# Nanobody variants against a photolyase/cryptochrome alpha/beta domain-containing protein

Target, a eukaryotic photolyase/cryptochrome alpha/beta domain-containing protein: MVVNSIHWFRKGLRLHDNPALQEALNGADTVRCVYILDPWFAGSANVGVNRWRFLLESLEDLDTSLRKLNSRLFVIRGQPADVFPRLFKEWNITRLTFEYDSEPYGKERDGAIVKMAQEFGVETRVKNSHTLYNLDRIIELNNNSPR

Starting nanobody, numbered sequentially: QVQLVESGGGLVQAGGSLRLSCAASGNLGSFNIWGWYRQTPGSQRELVATIVRDSGTDAGNTNYVDSVKGRFTISGDNAKNTVYLQMSSLKPEDTAVYYCNLLQYTDTTVKLYDYWGQGTQVTVSS

Structure prediction before any mutation:
């Protein structure tokens, strides 16, 4: 059975100590790393260009790290509920992974995404941040992935 | 690459209005975060307002520092590669050099570029 994974980055913008990323890699034929950029979702009060600067610089650093492993970060503007159905079909996705988010808004969003993934036949794996991951596996998978 | 040019500053009486403009020359990214900052001598630049713009739309998510909420409005015009700061009910405390900032982001390449204008003076007399 072909396993095509998306790892969905949200708050944990890192490759190390990322159990959910390990689940994306586990037994996978392809892995694509995705960040969904929501122009309308505001965080705390007094947001500004500096908060956006920090986020966008973090995404650039993550992409740079992924490119050293012959991968890349797919930064996609929109809402998860609109983006994932398109990606699931376009990339023939069978697995979605992400790090657990305990905040109430995150739980509601993630619950809706898990339900929708089930409707597309996409397995979800949700993990906390306490497991090492295998960088050699990322390199191997990306050498075999479409560009 | 991109150059930013502010205009619309000047001298105005307290309670008056001004409209600042910031025009970008060059190609914009697919996702752009515009900011207006202001600075008085001896202080760090203070964020005033931001607008987040997706390519192809004039609408965007806006945010303001508390001291200008209800008095200032940031808006954009993609056809002109320009953002505006409409300043109303001006106070002497609003006297500063106002700077335009653009964070140009291209999601397909995951690249960020940071541009600043030269600034435009706003002076509000009491």

All structures and binding effects are model predictions, and experiments might show otherwise.

## CDR1 and CDR3 along the target helices

The first variant of the starting design, the initial reference, is Y105->K + D114->Y. In CDR3, Y105 lies against target L37, L56 and V75, and D114 forms a salt bridge with target R53. Due to these replacements, the predicted interaction is severely undermined. No reliable complex emerges, plausibly because a charge enters a hydrophobic patch while an ion pair disappears.

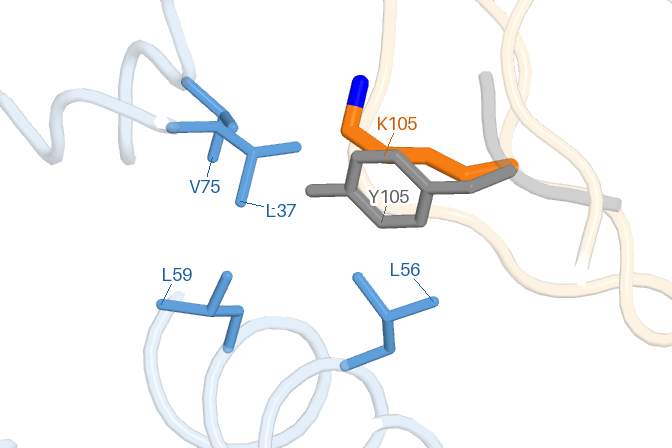
Y105->K near target L37, L56, L59 and V75, with the old side chain gray, the new one orange and target residues blue. These views use one predicted model apiece and draw its polar contacts as dashes; the text goes by what most predictions agree on, which may be fewer bonds.

I33->Y + D107->V alters a CDR1 contact with target V49 and W52, and a CDR3 aspartate that touches target V75 and pairs with R77. With both present, the binder's hold is expected to loosen sharply. Its placement becomes uncertain: tyrosine may be too bulky, and valine cannot form the salt bridge.

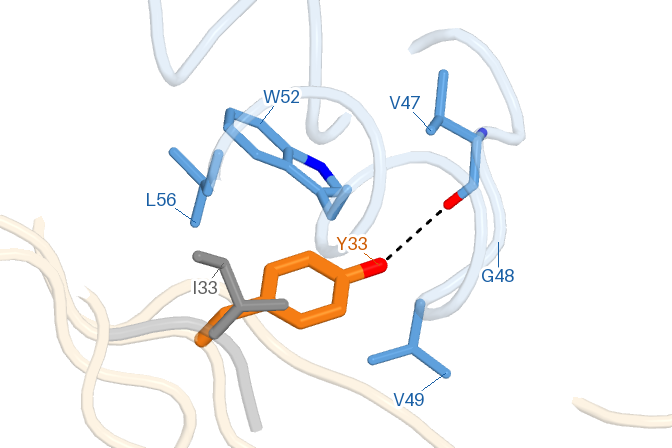
I33->Y beside target V49, W52 and L56.

In W34->K + N101->Q, W34 has no steady target contact, while N101 grazes target V49 and R53. As a variant of the reference, this is a much weaker predicted binder. The model finds no dependable arrangement, and the old contacts do not explain why; losing tryptophan may disturb the nanobody's own structure.

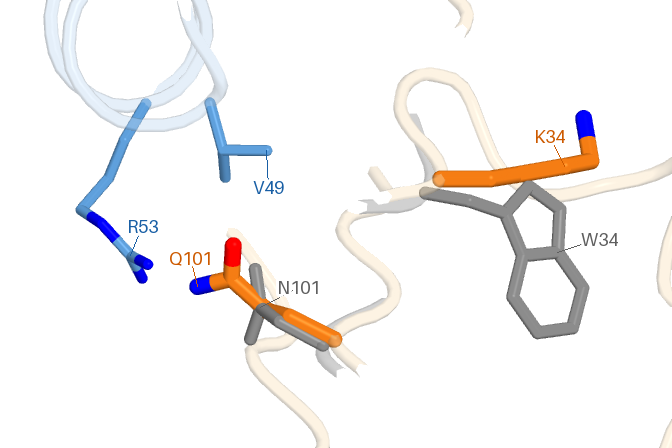
N101->Q + W34->K overlaid on the reference pose, near target V49 and R53.

F31->L + I33->V + Q104->D + D107->E revisits positions 33 and 107, replaces F31, which rests on target L37, P39 and W52, and alters Q104, which lacks steady contact. Due to this set, the modelled interaction is reinforced, and the variant becomes the reference. L31 retains target P39, V33 retains target W52, and D104 stays uninvolved. E107 keeps the salt bridge and also lies against target R77, while binder N101 gains a hydrogen bond to target R53. Glutamate's reach and the smaller CDR1 side chains may improve the fit, though their effects cannot be separated.

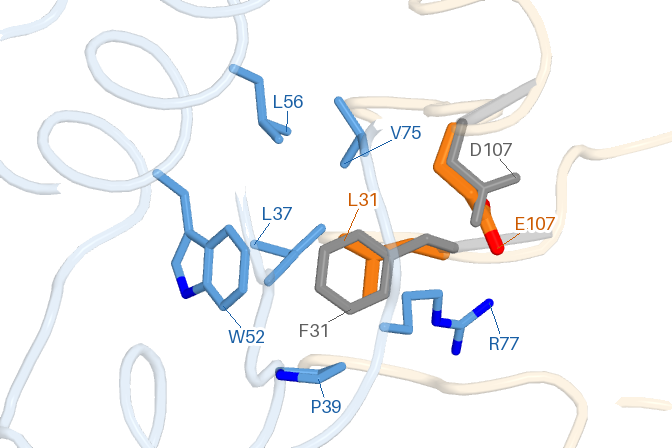
F31->L + D107->E with target L37, P39, W52, V75 and R77.

S30->L + L31->K + T109->S + V110->L involves S30's backbone hydrogen bond to target R77 and L31's contact with target P39. T109 skims target D63 and R67, and V110 sits against target L59, D63 and V75. Provided these replacements are present, the predicted hold loosens greatly. No binding mode is well defined; lysine may suit the nonpolar surface poorly, and leucine may not fit valine's space.

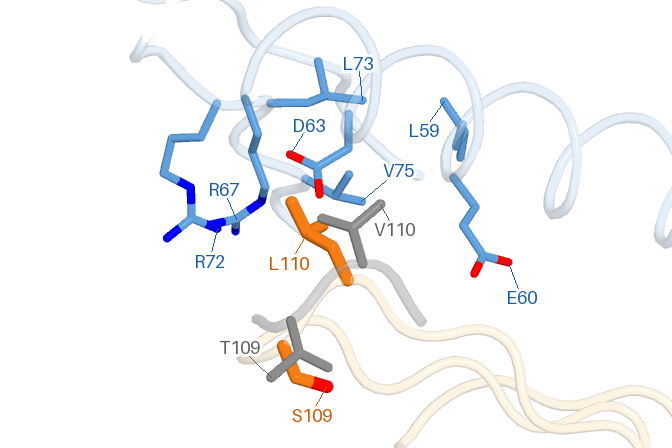
V110->L + T109->S near target L59, D63, R67 and V75.

N101->H + Y105->D + T108->D + D114->W changes both polar partners of target R53, the ring against target L37 and L56, and T108, whose backbone hydrogen-bonds to target R72. This variant is computed to bind far more weakly than the reference. Its orientation is unresolved, consistent with losing the salt bridge and placing an acid against leucines.

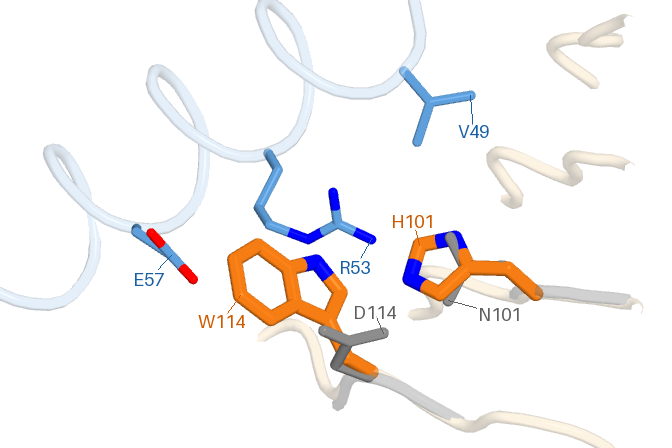
D114->W + N101->H overlaid on the reference pose, near target V49, R53 and E57.

L103->Y + Y105->R + V110->I + L112->F replaces four hydrophobic CDR3 contacts. L103 meets target V49, W52 and R53, L112 meets target L56 and E57, and Y105 and V110 sit as before. Due to these changes, the predicted interaction is badly undermined. The complex cannot be modelled with confidence, perhaps because of added bulk and another charge at 105.

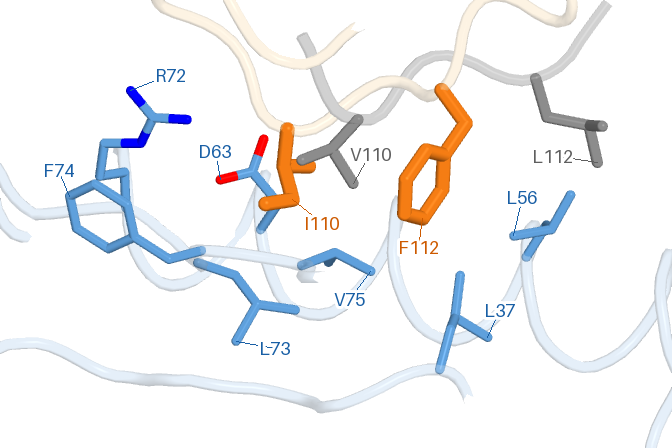
V110->I + L112->F near target L37, L56, D63 and V75.

## Around target V49 and R77

G35->M + S55->P changes residues that only brush target V49 and R77, respectively. With this pair, the hold is expected to loosen considerably. M35 now contacts target V49, P55 remains marginal, and binder N61 hydrogen-bonds to the backbone of target P39. However, binder Y37 and L103 lose target V49, and binder L47 loses target G48, suggesting that methionine crowds out its neighbours.

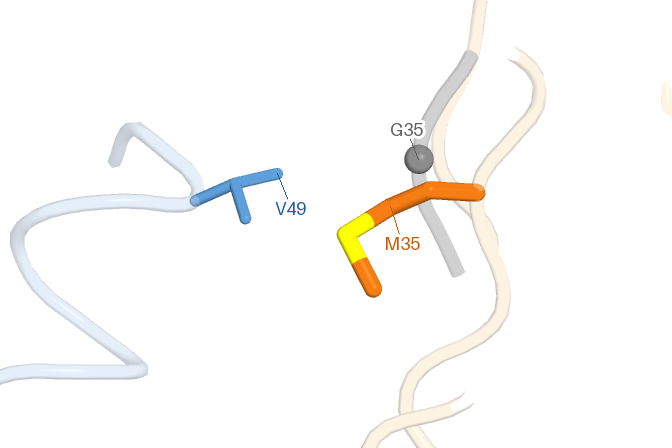
G35->M beside target V49.

T50->S + S55->N + T108->E + D114->P alters T50, which rests on target V49, along with the peripheral S55 and the residues bonded to target R72 and R53. The result is a far weaker predicted binder than the reference. No convincing complex forms; serine lacks threonine's methyl group, and proline removes the charge and may distort CDR3.

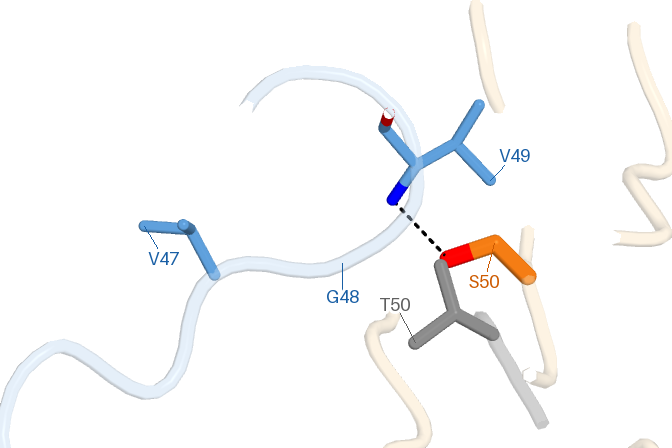
T50->S near target V47, G48 and V49.

S30->T + L103->F + Y105->V + T108->S changes the residues with backbone bonds to target R77 and R72, and the two side chains spanning target V49, W52, R53, L37 and L56. Due to this combination, the modelled interaction is strongly undermined. Docking is indeterminate; a ring may overfill position 103 while valine underfills 105.

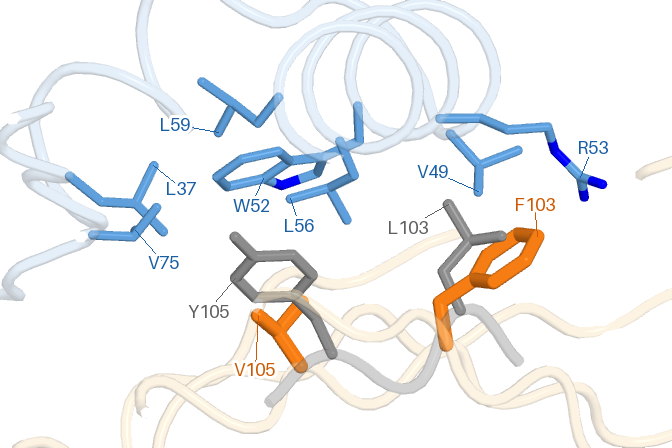
L103->F + Y105->V among target L37, V49, W52, R53 and L56.

S30->R + T109->V replaces the serine bonded to target R77 and the threonine bordering target D63 and R67. Provided both are present, the predicted hold loosens markedly. The model settles on no pose, and these limited contacts offer no clear explanation.

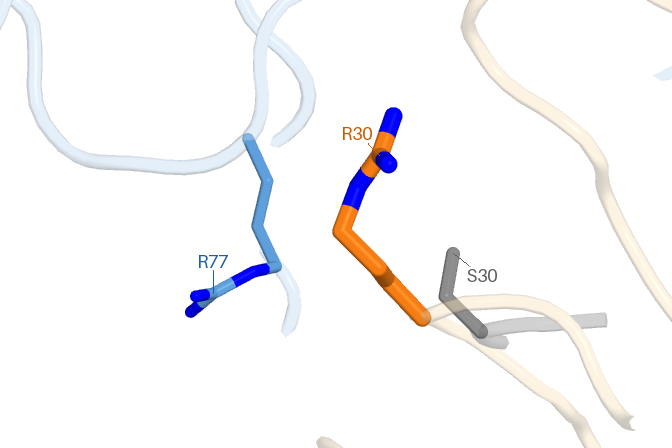
S30->R beside target R77.

## The CDR3 aromatic contacts and their surroundings

S30->R + Y105->F + T109->R + L112->Y revisits those two positions, together with Y105 on target L37 and L56, and L112 on target L56 and E57. This variant is a stronger predicted binder than the reference and takes its place. F105 adds target V75, while Y112 adds contact and a backbone hydrogen bond with target E60. R109 only grazes target D63, and R30 lies against target R77 despite their like charges. Binder Y37 gains a hydrogen bond to target R53, binder T50 gains one to the backbone of target V49, and binder L103 reaches target L56. Broader aromatic contact may explain the gain. S30->R appears in variants with opposite outcomes, so its own effect is unclear.

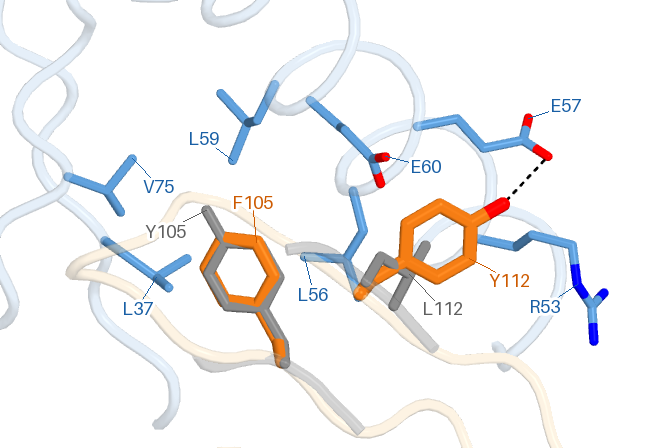
L112->Y + Y105->F with target L37, L56, E57, E60 and V75.

In T50->N + R109->A, T50 touches target G48 and V49 and hydrogen-bonds to the latter's backbone, while R109 has only its glancing contact. Due to this pair, the predicted interaction is heavily undermined. No trustworthy placement remains; asparagine, like serine, may not reproduce threonine's combination of hydroxyl and methyl groups.

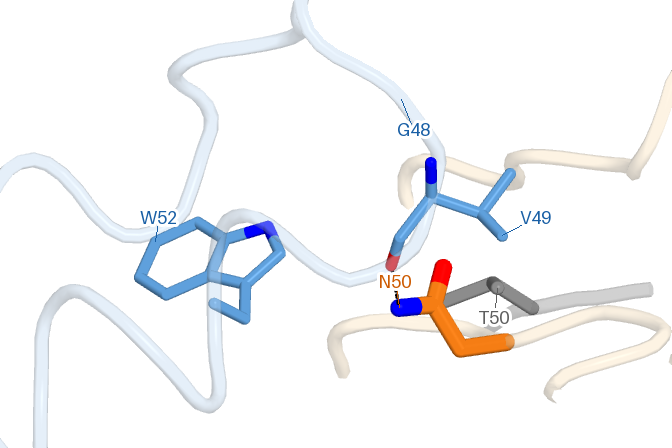
T50->N near target G48, V49 and W52.

L31->V + V33->W + A59->P + F105->Y affects L31 on target P39 and W52, V33 on target V49 and W52, A59 on target W40, and F105 on its hydrophobic patch. With these replacements, the hold is expected to loosen drastically. The binding geometry is uncertain. Earlier references accommodate Y105, so a large ring at 33 or proline in CDR2 is a likelier cause.

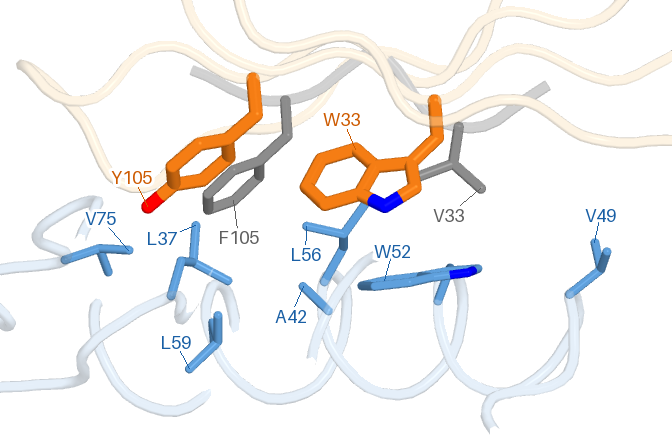
F105->Y + V33->W near target L37, V49, W52, L56 and V75.

D54->S + F105->M + E107->D + Y112->W changes both acids paired with target R77 and both rings on target L56. As a variant of the reference, it is a much weaker predicted binder. W112 gains target R53 and hydrogen-bonds to target E60 and the backbone of L56. However, S54 merely touches target R77, D107 loses steady contact, and M105 keeps only target V75. CDR1 contacts shift, and binder R109 approaches the like-charged target R67. Losing both salt bridges and much of the contact at 105 probably outweighs tryptophan's gains.

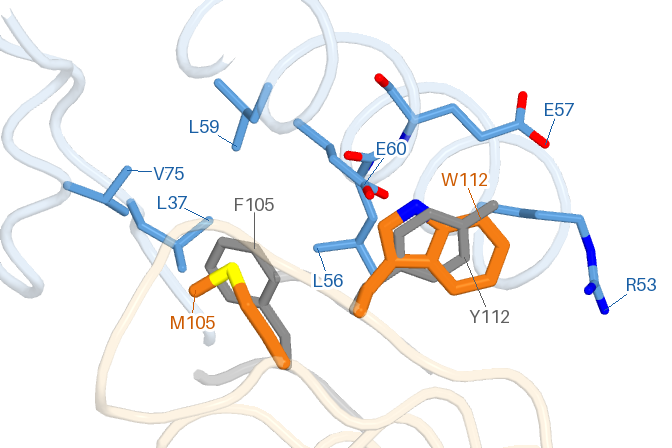
Y112->W + F105->M with target R53, L56, E60 and V75.

## The edges of CDR1 and CDR3

G29->F + T106->D replaces two residues without steady target contact. Due to this pair, the predicted interaction is reinforced, and the variant becomes the reference. Neither new side chain engages the target. Binder E107 gains target L37, binder F105 and E107 lose target V75, and binder K111 loses a salt bridge to target E60. These contacts do not explain the improvement, which may reflect altered loop conformations.

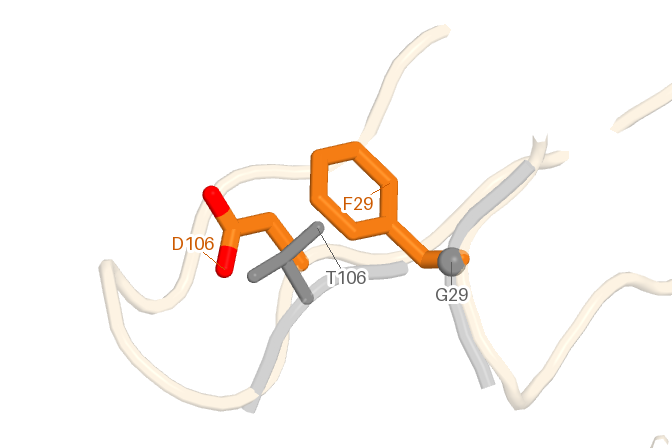
G29->F + T106->D, with no target residue close enough to be drawn.

## The complete interface

This reference is the best design overall, with a confidently modelled interface and far better predicted binding than the start.

Final nanobody: QVQLVESGGGLVQAGGSLRLSCAASGNLFRLNVWGWYRQTPGSQRELVATIVRDSGTDAGNTNYVDSVKGRFTISGDNAKNTVYLQMSSLKPEDTAVYYCNLLDFDETRVKYYDYWGQGTQVTVSS

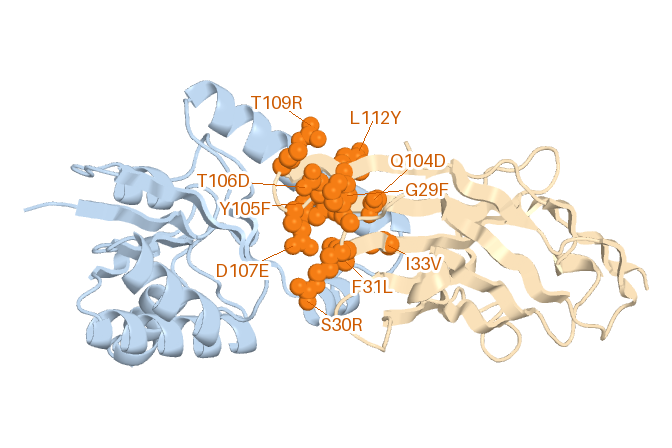
The final complex, with the target pale blue, the binder pale orange and side chains that differ from the start as orange spheres.

Because every variant combines replacements, single-position preferences remain inferences. The predictions favor modest hydrophobic side chains at binder positions 31, 33 and 103 around target P39, V49 and W52, with T50 beside target V49 and room left at binder position 35. They also favor phenylalanine or tyrosine at 105 and tyrosine at 112 against target L56, and valine at 110 against target L59 and V75.

The target's arginines call for polar partners: binder D54 and E107 for target R77, binder N101 and D114 for target R53, and the backbone of binder T108 for target R72. The predictions disfavor removing these acids, placing charges at 31 or 105, introducing rings at 33 or 103, and enlarging 35 or 110.